User: What does the starting design look like, and how does it sit on its target?

The target, an FHA domain-containing protein from Onchocercidae: MPVLAVLKGNDMDAYPVQQMNTAIGIDSSCDLNLRKIAPLCRAIAGRHAMLLFNKVTRRFELVLKHGNCFRVDGITYKNSDDSVKNILLCTCTGSSSVNYRHEIAYLHHGSIIDIGCARLIFASFF

The starting antibody Fv, numbered sequentially along each chain: VH: QVQLVQSGAEVKKPGASVKVSCKASGYTFTDSIMHWVRQAPGQGLEWIGEFFVQSDASNYNEKFKSKATMTVDTSTNTAYMELSSLRSEDTAVYYCASEEDYDKNIGAEYWGQGTLVTVSS VL: DIQMTQSPSSLSASVGDRVTITCSASSSKVILYWYQQKPGKAPKLLIYDASKLQSGVPSRFSGSGSGTDYTFTISSLQPEDIATYYCQQLLDQVFTFGQGTKVEIK

A model of the two together, with the target as the first chain:
């Protein structure tokens, strides 16, 4: 399958997205494992999020799975009805964002994604 | 069945070093955080530090940074803690404890039996 | 220095009594745990995230609280509950135990 997008963080090789569904987290079964770039982070779930290509809209979506939240371009996304008890562990830098949205974010070329202590830049060819 | 089996009791003189082992079985060692905790006789629990096995990275309680060194050997699923420059106040039972790395800070679910380290002249 | 206050230091109660232990966290931004340690044994995790029971823990044990004030309760004390109970906080990747509460049967 051709490269549909790239995810790049500090101190990692660029990750080529060559599939419709990309599991992101710190479980060894994830397609993109973030432990290397966030070695001591306690804010990343095993299967934290899923990067999906929506064939109907032809857009990439970041969907929250077992993670408490993630950020895209400064906006915090979390599960509906989730307790805010674990929001302290959303990012390692302590954000003051008051904008919370549901667990799906639409990505564009240049989107900045924060998952725990990991910061990724998304680059799309569509 | 998950087990953490620690090495046996040690008697040391002041100034010596000791290395305590903790062999893990019954779970995926590389998906865990290994904690070390000590308890002096008749006293409470003190957290020494944590080792993230997947990333080979450690985080120490500031009190123990110059005293303790945590390592792992993934080929044998064994964690180690070395204590240097032992003093009488280091006499304690030392525990290893395992936490799952990717579950929402559930805490140290499995504990070793403890290793008594006695430091006396 | 991060400090936790756990109260009381010890207590004595009868079988069937409700037992309450309190713990003051050093910040409102903590994750809080409760451990049980029976004499001569390793600690056992009972409660994580203040109120969530670990698998296999009897329902007579409970936890509550938020911010800095946390409470651990045994709804009906049993003979096998003789132990020392510790709170533990996680704050900024540093774990700190309370000093412990020794629970005895009258």

Expert: The Fv rests mostly on target loops. Heavy-chain E50 and E99 form salt bridges with target R42, and heavy-chain D101 forms one with target R35. Heavy-chain F52 packs against both arginines, while the light chain reaches target L40, R42, L88 and L89. Nothing here is measured in a lab: the structures are modelled, and every effect is judged from those models. Each variant is compared with its parent, the best design so far.

User: What do heavy-chain S55L and Y102M do?

Expert: Heavy-chain S55 lies against target R35 and P39, hydrogen bonding to the P39 backbone. Heavy-chain Y102 touches target I26 and shares a backbone hydrogen bond with target G46. Predicted affinity is much lower, and no reliable pose emerges. Leucine may fit the serine's site poorly, but either mutation could be responsible.

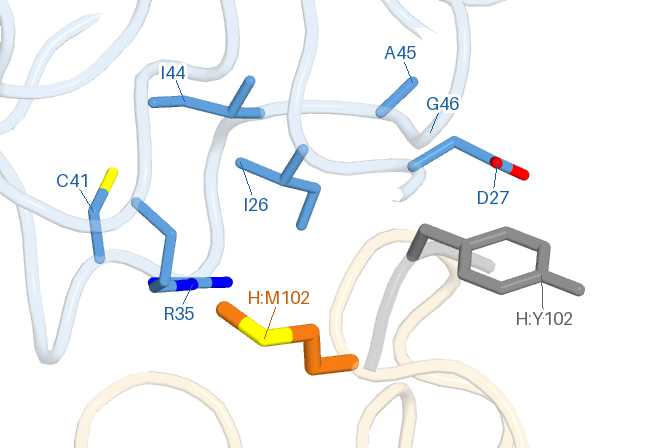
Heavy-chain Y102M on the parent's pose, with the old side chain gray, the new one orange and target residues including I26 and G46 blue. The close-ups each come from a single predicted structure, whose polar contacts are dashed; the text follows the consensus of the predictions, so the two can differ.

User: And heavy-chain H35R with Y102E?

Expert: Heavy-chain H35 only grazes target R42, and heavy-chain Y102 contacts target I26 and G46. The pair is a large predicted loss. The model cannot place the antibody with confidence, though repulsion between the new arginine and target R42 is plausible.

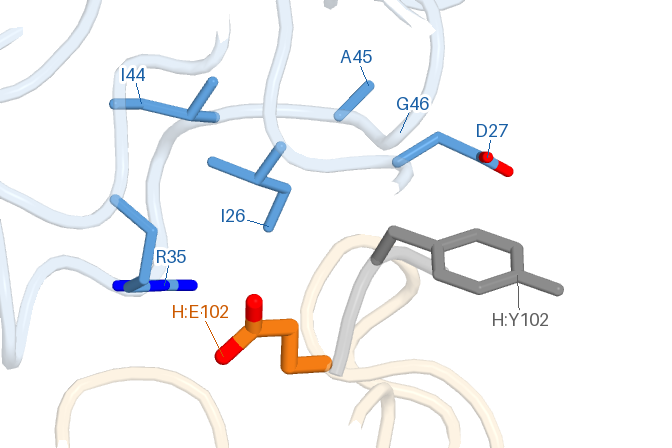
Heavy-chain Y102E on the parent's pose, near target I26, D27 and G46.

User: How about heavy-chain S55W and D101Q?

Expert: These replace the serine beside target P39 and the aspartate paired with target R35. They are computed to be strongly unfavorable, leaving the pose uncertain. Tryptophan may crowd the loop, and neutral glutamine cannot form a salt bridge.

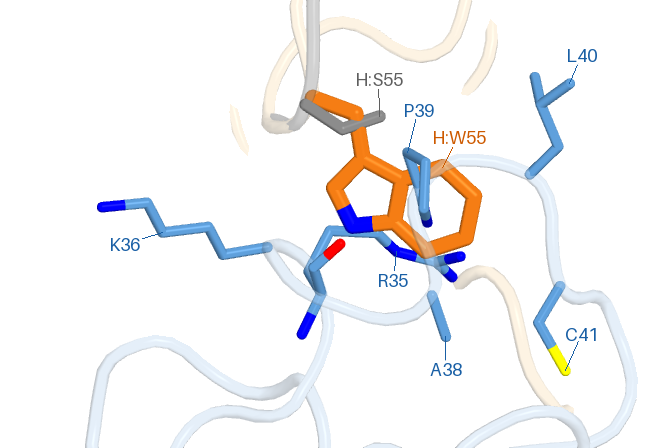
Heavy-chain S55W on the parent's pose, near target R35, P39 and L40.

User: What happens with light-chain S28T and F95M?

Expert: Light-chain S28 brushes target L88, and light-chain F95 packs against target R42. Predicted affinity is essentially unchanged, so the parent stays. Threonine makes no lasting contact, methionine just reaches R42, and heavy-chain Y102 leaves target I26. These contacts seem to contribute little.

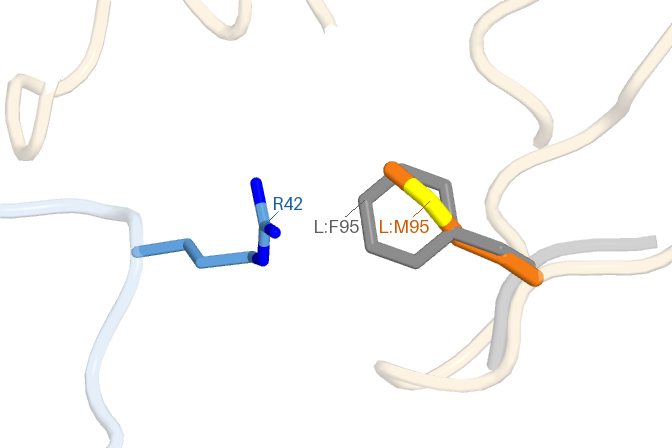
Light-chain F95M beside target R42.

User: What about heavy-chain S55I with Y102G?

Expert: The serine hydrogen bonds to target P39, and the tyrosine meets target I26 and G46. Together the mutations are expected to hurt badly. There is no dependable pose to explain why, although every variant so far with a bulky hydrophobic residue at heavy-chain 55 shares this result.

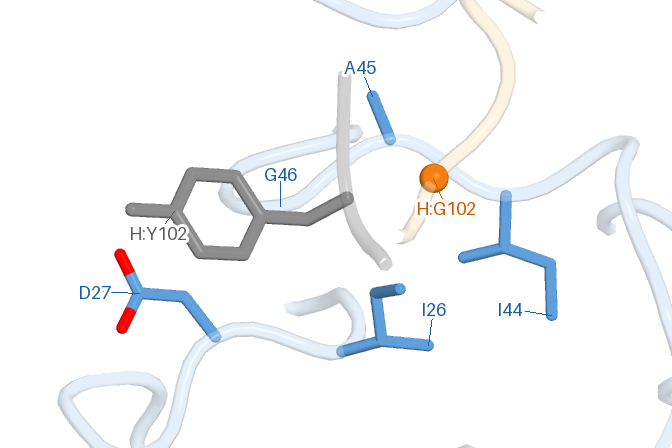
Heavy-chain Y102G near target I26, D27 and G46.

User: And heavy-chain K104Y with light-chain Y48E?

Expert: The lysine hydrogen bonds to the backbone of target H66, while the tyrosine, a framework residue, has no stable contact. Predicted affinity is higher, and this variant becomes the parent. Heavy-chain Y104 packs against target A43, I44, A45, G67, N68, K85 and L89, with hydrogen bonds to A43, N68 and K85. Light-chain E48 just reaches target K85. The ring probably fills space between loops that lysine leaves open, though the two mutations are not separated.

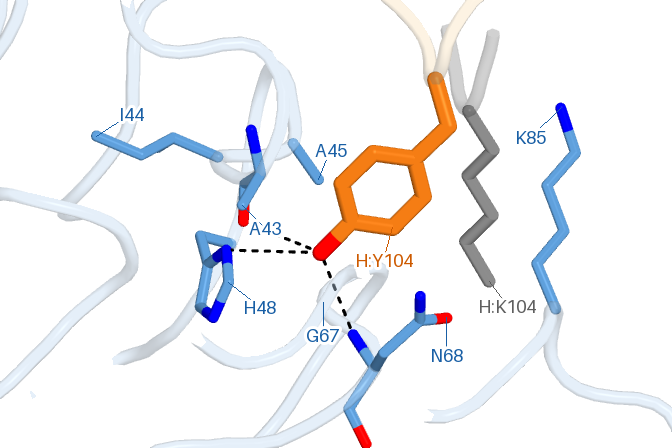
Heavy-chain K104Y among target A43, I44, A45, G67, N68 and K85.

User: What do heavy-chain D101H and light-chain F95E do?

Expert: The aspartate pairs with target R35, and the phenylalanine rests on target R42. The result is a predicted loss. The glutamate gains a salt bridge to R42, but histidine holds no contact, and heavy-chain Q54 loses its hydrogen bond to target N33. Another acid at R42 apparently cannot make up for releasing R35.

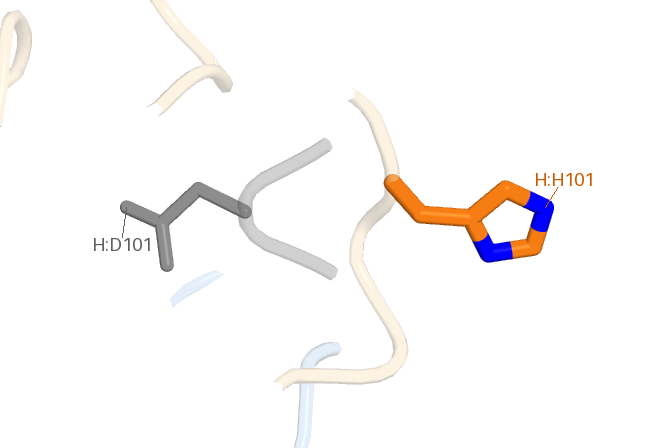
Heavy-chain D101H with the parent laid onto the variant's pose, and no target residue close enough to draw.

User: How do heavy-chain D31M and N105Y fare?

Expert: The aspartate skims target S28, and the asparagine hydrogen bonds to both the side chain and backbone of target R42. Predicted affinity is far lower. Methionine grazes target I26 and D27. Tyrosine keeps the backbone bond and packs on target R42 and L89, but loses the side-chain bond, so a small polar residue may suit this spot better.

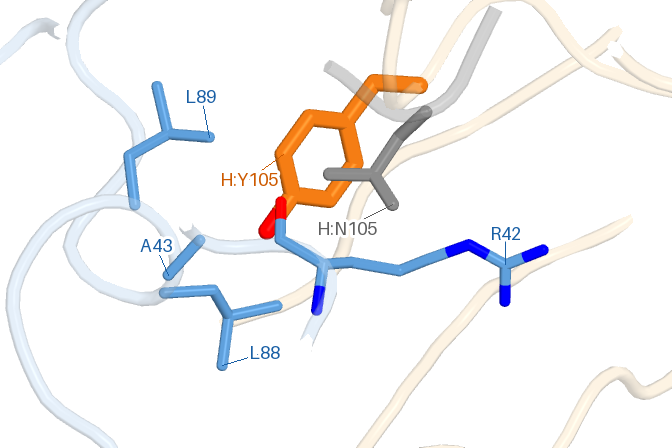
Heavy-chain N105Y near target R42, A43, L88 and L89.

User: And heavy-chain A57I with light-chain D49Y?

Expert: The alanine sits against target P39 and L40, and the aspartate against target K85. This combination is computed to be very unfavorable, with no trustworthy pose. Crowding at the alanine's site or losing an acid near the lysine could each contribute.

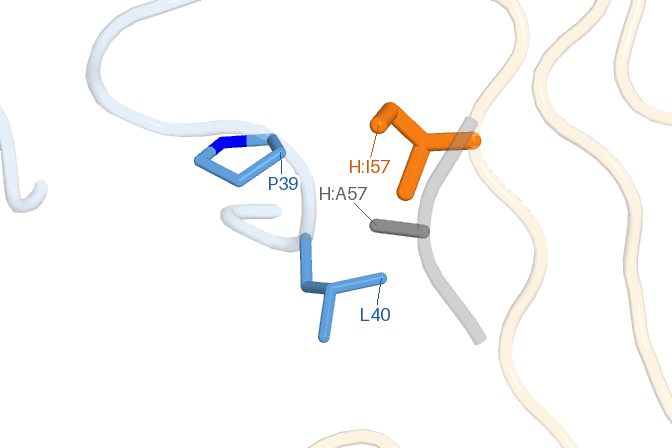
Heavy-chain A57I beside target P39 and L40.

User: What about heavy-chain Y102G with E109Q?

Expert: In this parent, the tyrosine holds target G46 only through its backbone, and the glutamate makes no persistent contact. The pair is expected to help, and both mutations carry forward. Glycine keeps the G46 bond, glutamine stays off the target, and heavy-chain D101 now packs on target I26. Removing the ring may let the loop settle, although E109Q could contribute. This also casts suspicion on heavy-chain S55I in the earlier pairing, albeit in a different parent.

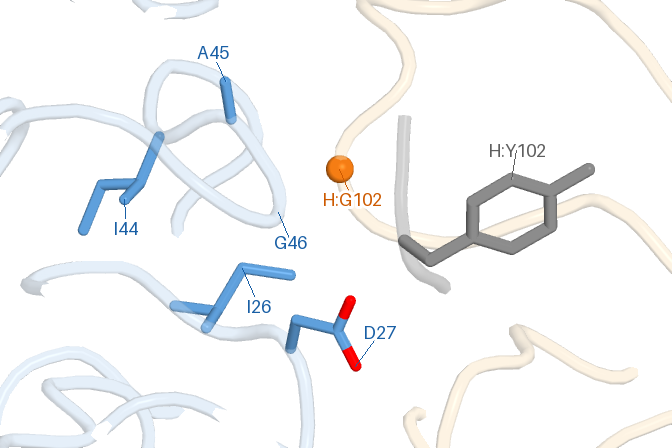
Heavy-chain Y102G with target I26, D27, I44, A45 and G46.

User: What do heavy-chain T30I and S55T do?

Expert: T30 has no regular target contact, while S55 packs on target R35 and P39 and bonds to the latter. Predicted affinity is lower. Isoleucine brushes target S28, and the new threonine lies against target R35 and K36, without the P39 bond. Even one added methyl group may be awkward here.

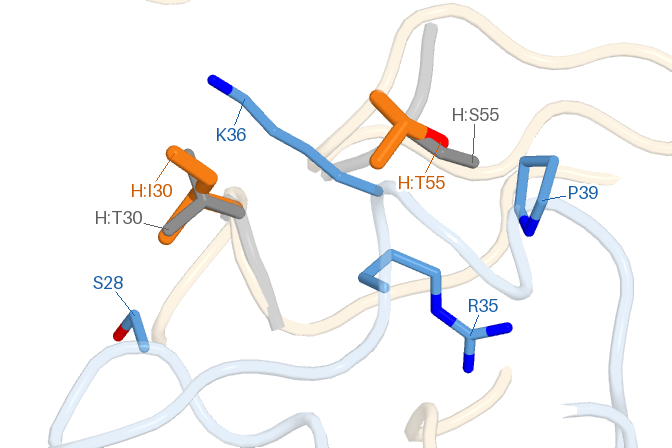
Heavy-chain S55T and T30I near target S28, R35, K36 and P39.

User: And heavy-chain S55T with I33R?

Expert: The serine has the same R35 and P39 contacts, and the isoleucine lightly touches target R42. This variant is computed to be unfavorable. Threonine keeps the P39 bond this time, but the pose shifts and heavy-chain F52 leaves target L40 and R42. The arginine bonds to the backbones of target L40 and C41, yet sits close to target R35 and R42, suggesting charge repulsion.

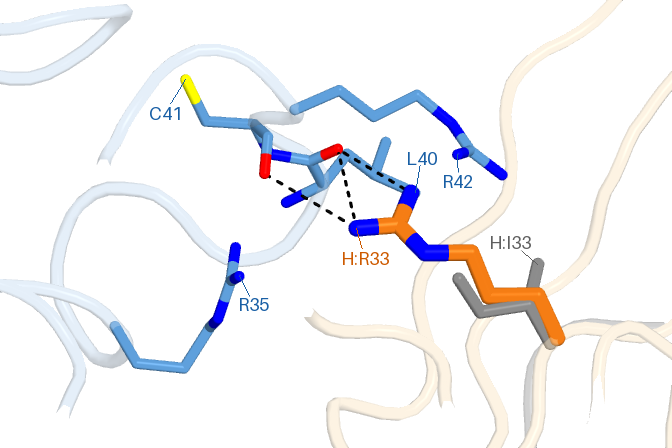
Heavy-chain I33R with the parent laid onto the variant's pose, near target R35, L40, C41 and R42.

User: How about heavy-chain G102Y and Y104P?

Expert: The glycine bonds to target G46, and the tyrosine spans target A43, A45, G67, N68, K85 and I87. The change is expected to hurt. The restored Y102 keeps the G46 bond and touches target D27, but proline reaches only target A45. Losing the broad packing at heavy-chain 104 is a likely cause.

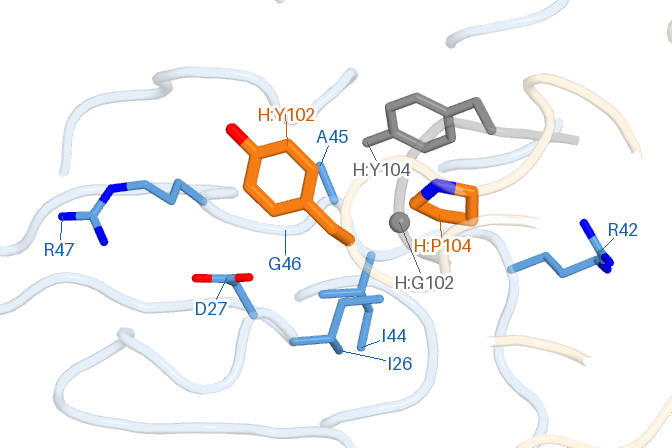
Heavy-chain Y104P and G102Y near target D27, A45 and G46.

User: What does light-chain I31H do?

Expert: In this parent, the isoleucine has no consistent target contact. The mutation is a predicted gain and joins the parent. Histidine has no consistent contact either, so the contacts do not explain the effect.

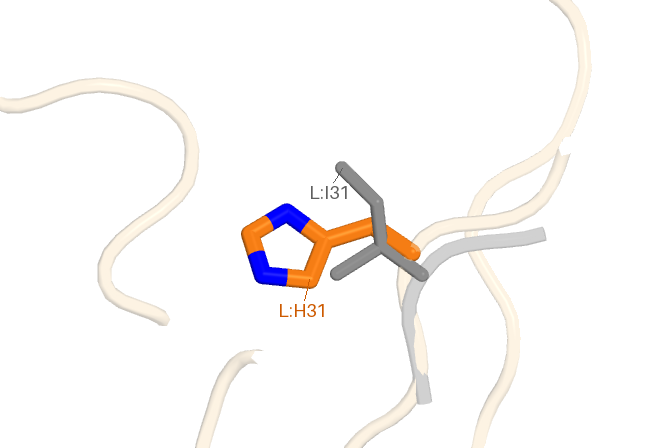
Light-chain I31H, with no target residue close enough to draw.

User: And heavy-chain Y104R?

Expert: The tyrosine packs on target A43 through A45, G67, N68, K85 and I87, with hydrogen bonds to N68 and K85. Predicted affinity is lower. Arginine makes only a hydrogen bond to N68, and heavy-chain D103 loses its bond to K85. This lone mutation suggests that the site prefers a ring to a flexible, positive side chain.

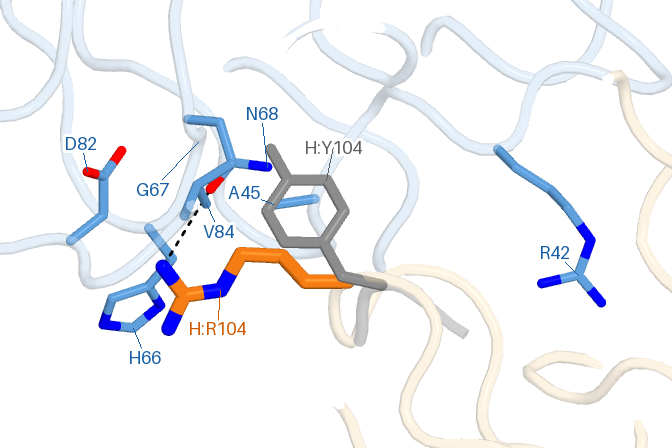
Heavy-chain Y104R near target A45, H66, G67 and N68.

User: What about heavy-chain D101Y with Y104F?

Expert: The aspartate touches target I26 and pairs with target R35, while the tyrosine packs between the loops and bonds to target N68 and K85. The outcome is a large predicted loss. Y101 keeps the I26 contact but has no salt bridge. F104 retains much of the packing without the hydrogen bonds, and light-chain E48 loses its salt bridge to target K85. Packing alone seems insufficient, though neither mutation can be singled out.

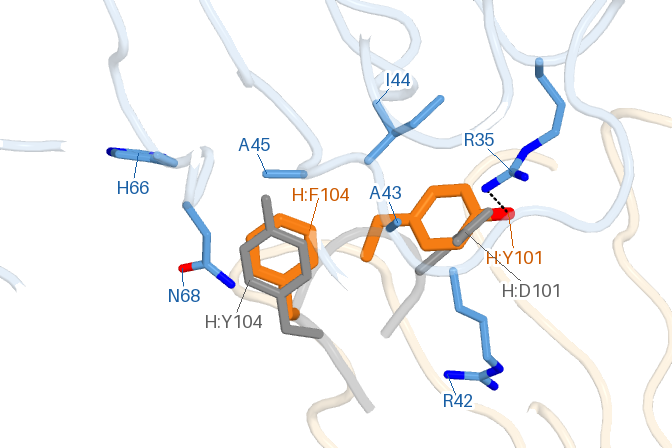
Heavy-chain Y104F and D101Y near target R35, A43, A45 and N68.

User: Which design is best overall, and what does this target want?

Expert: The best carries heavy-chain Y102G, K104Y and E109Q with light-chain I31H and Y48E. Its predicted affinity is much higher than the starting design's, and its interface is modelled with confidence.

Its sequences: VH: QVQLVQSGAEVKKPGASVKVSCKASGYTFTDSIMHWVRQAPGQGLEWIGEFFVQSDASNYNEKFKSKATMTVDTSTNTAYMELSSLRSEDTAVYYCASEEDGDYNIGAQYWGQGTLVTVSS VL: DIQMTQSPSSLSASVGDRVTITCSASSSKVHLYWYQQKPGKAPKLLIEDASKLQSGVPSRFSGSGSGTDYTFTISSLQPEDIATYYCQQLLDQVFTFGQGTKVEIK

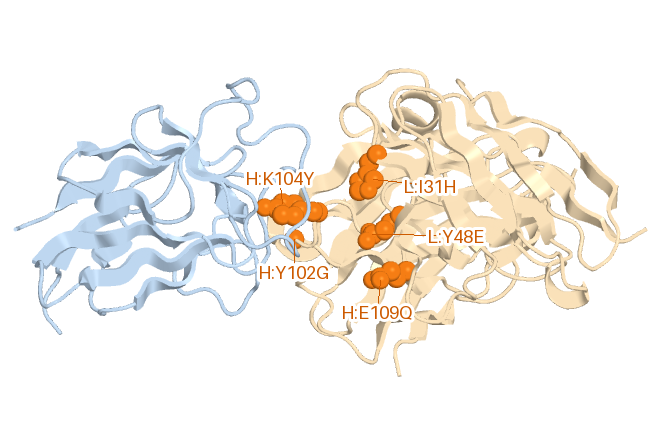
The final complex, with the target pale blue, the binder pale orange and the mutated side chains as orange spheres.

The predictions favor acids facing the target's positive residues: heavy-chain E50 and E99 at R42, heavy-chain D101 at R35, and perhaps light-chain E48 at K85. They favor tyrosine at heavy-chain 104, where it both packs and hydrogen bonds between the target's A43–A45 and G67–N68 loops and K85. Heavy-chain 102 meets target G46 through its backbone, so glycine suffices. Histidine is favored at light-chain 31, for unclear reasons.

With less certainty, since these mutations come in pairs, they favor keeping heavy-chain S55 and A57 small beside target P39 and L40, and heavy-chain N105 as a compact polar partner for target R42. They argue against bulk along that P39–L40 stretch, added positive charge near target R35 and R42, and trading salt bridges or hydrogen bonds for packing alone.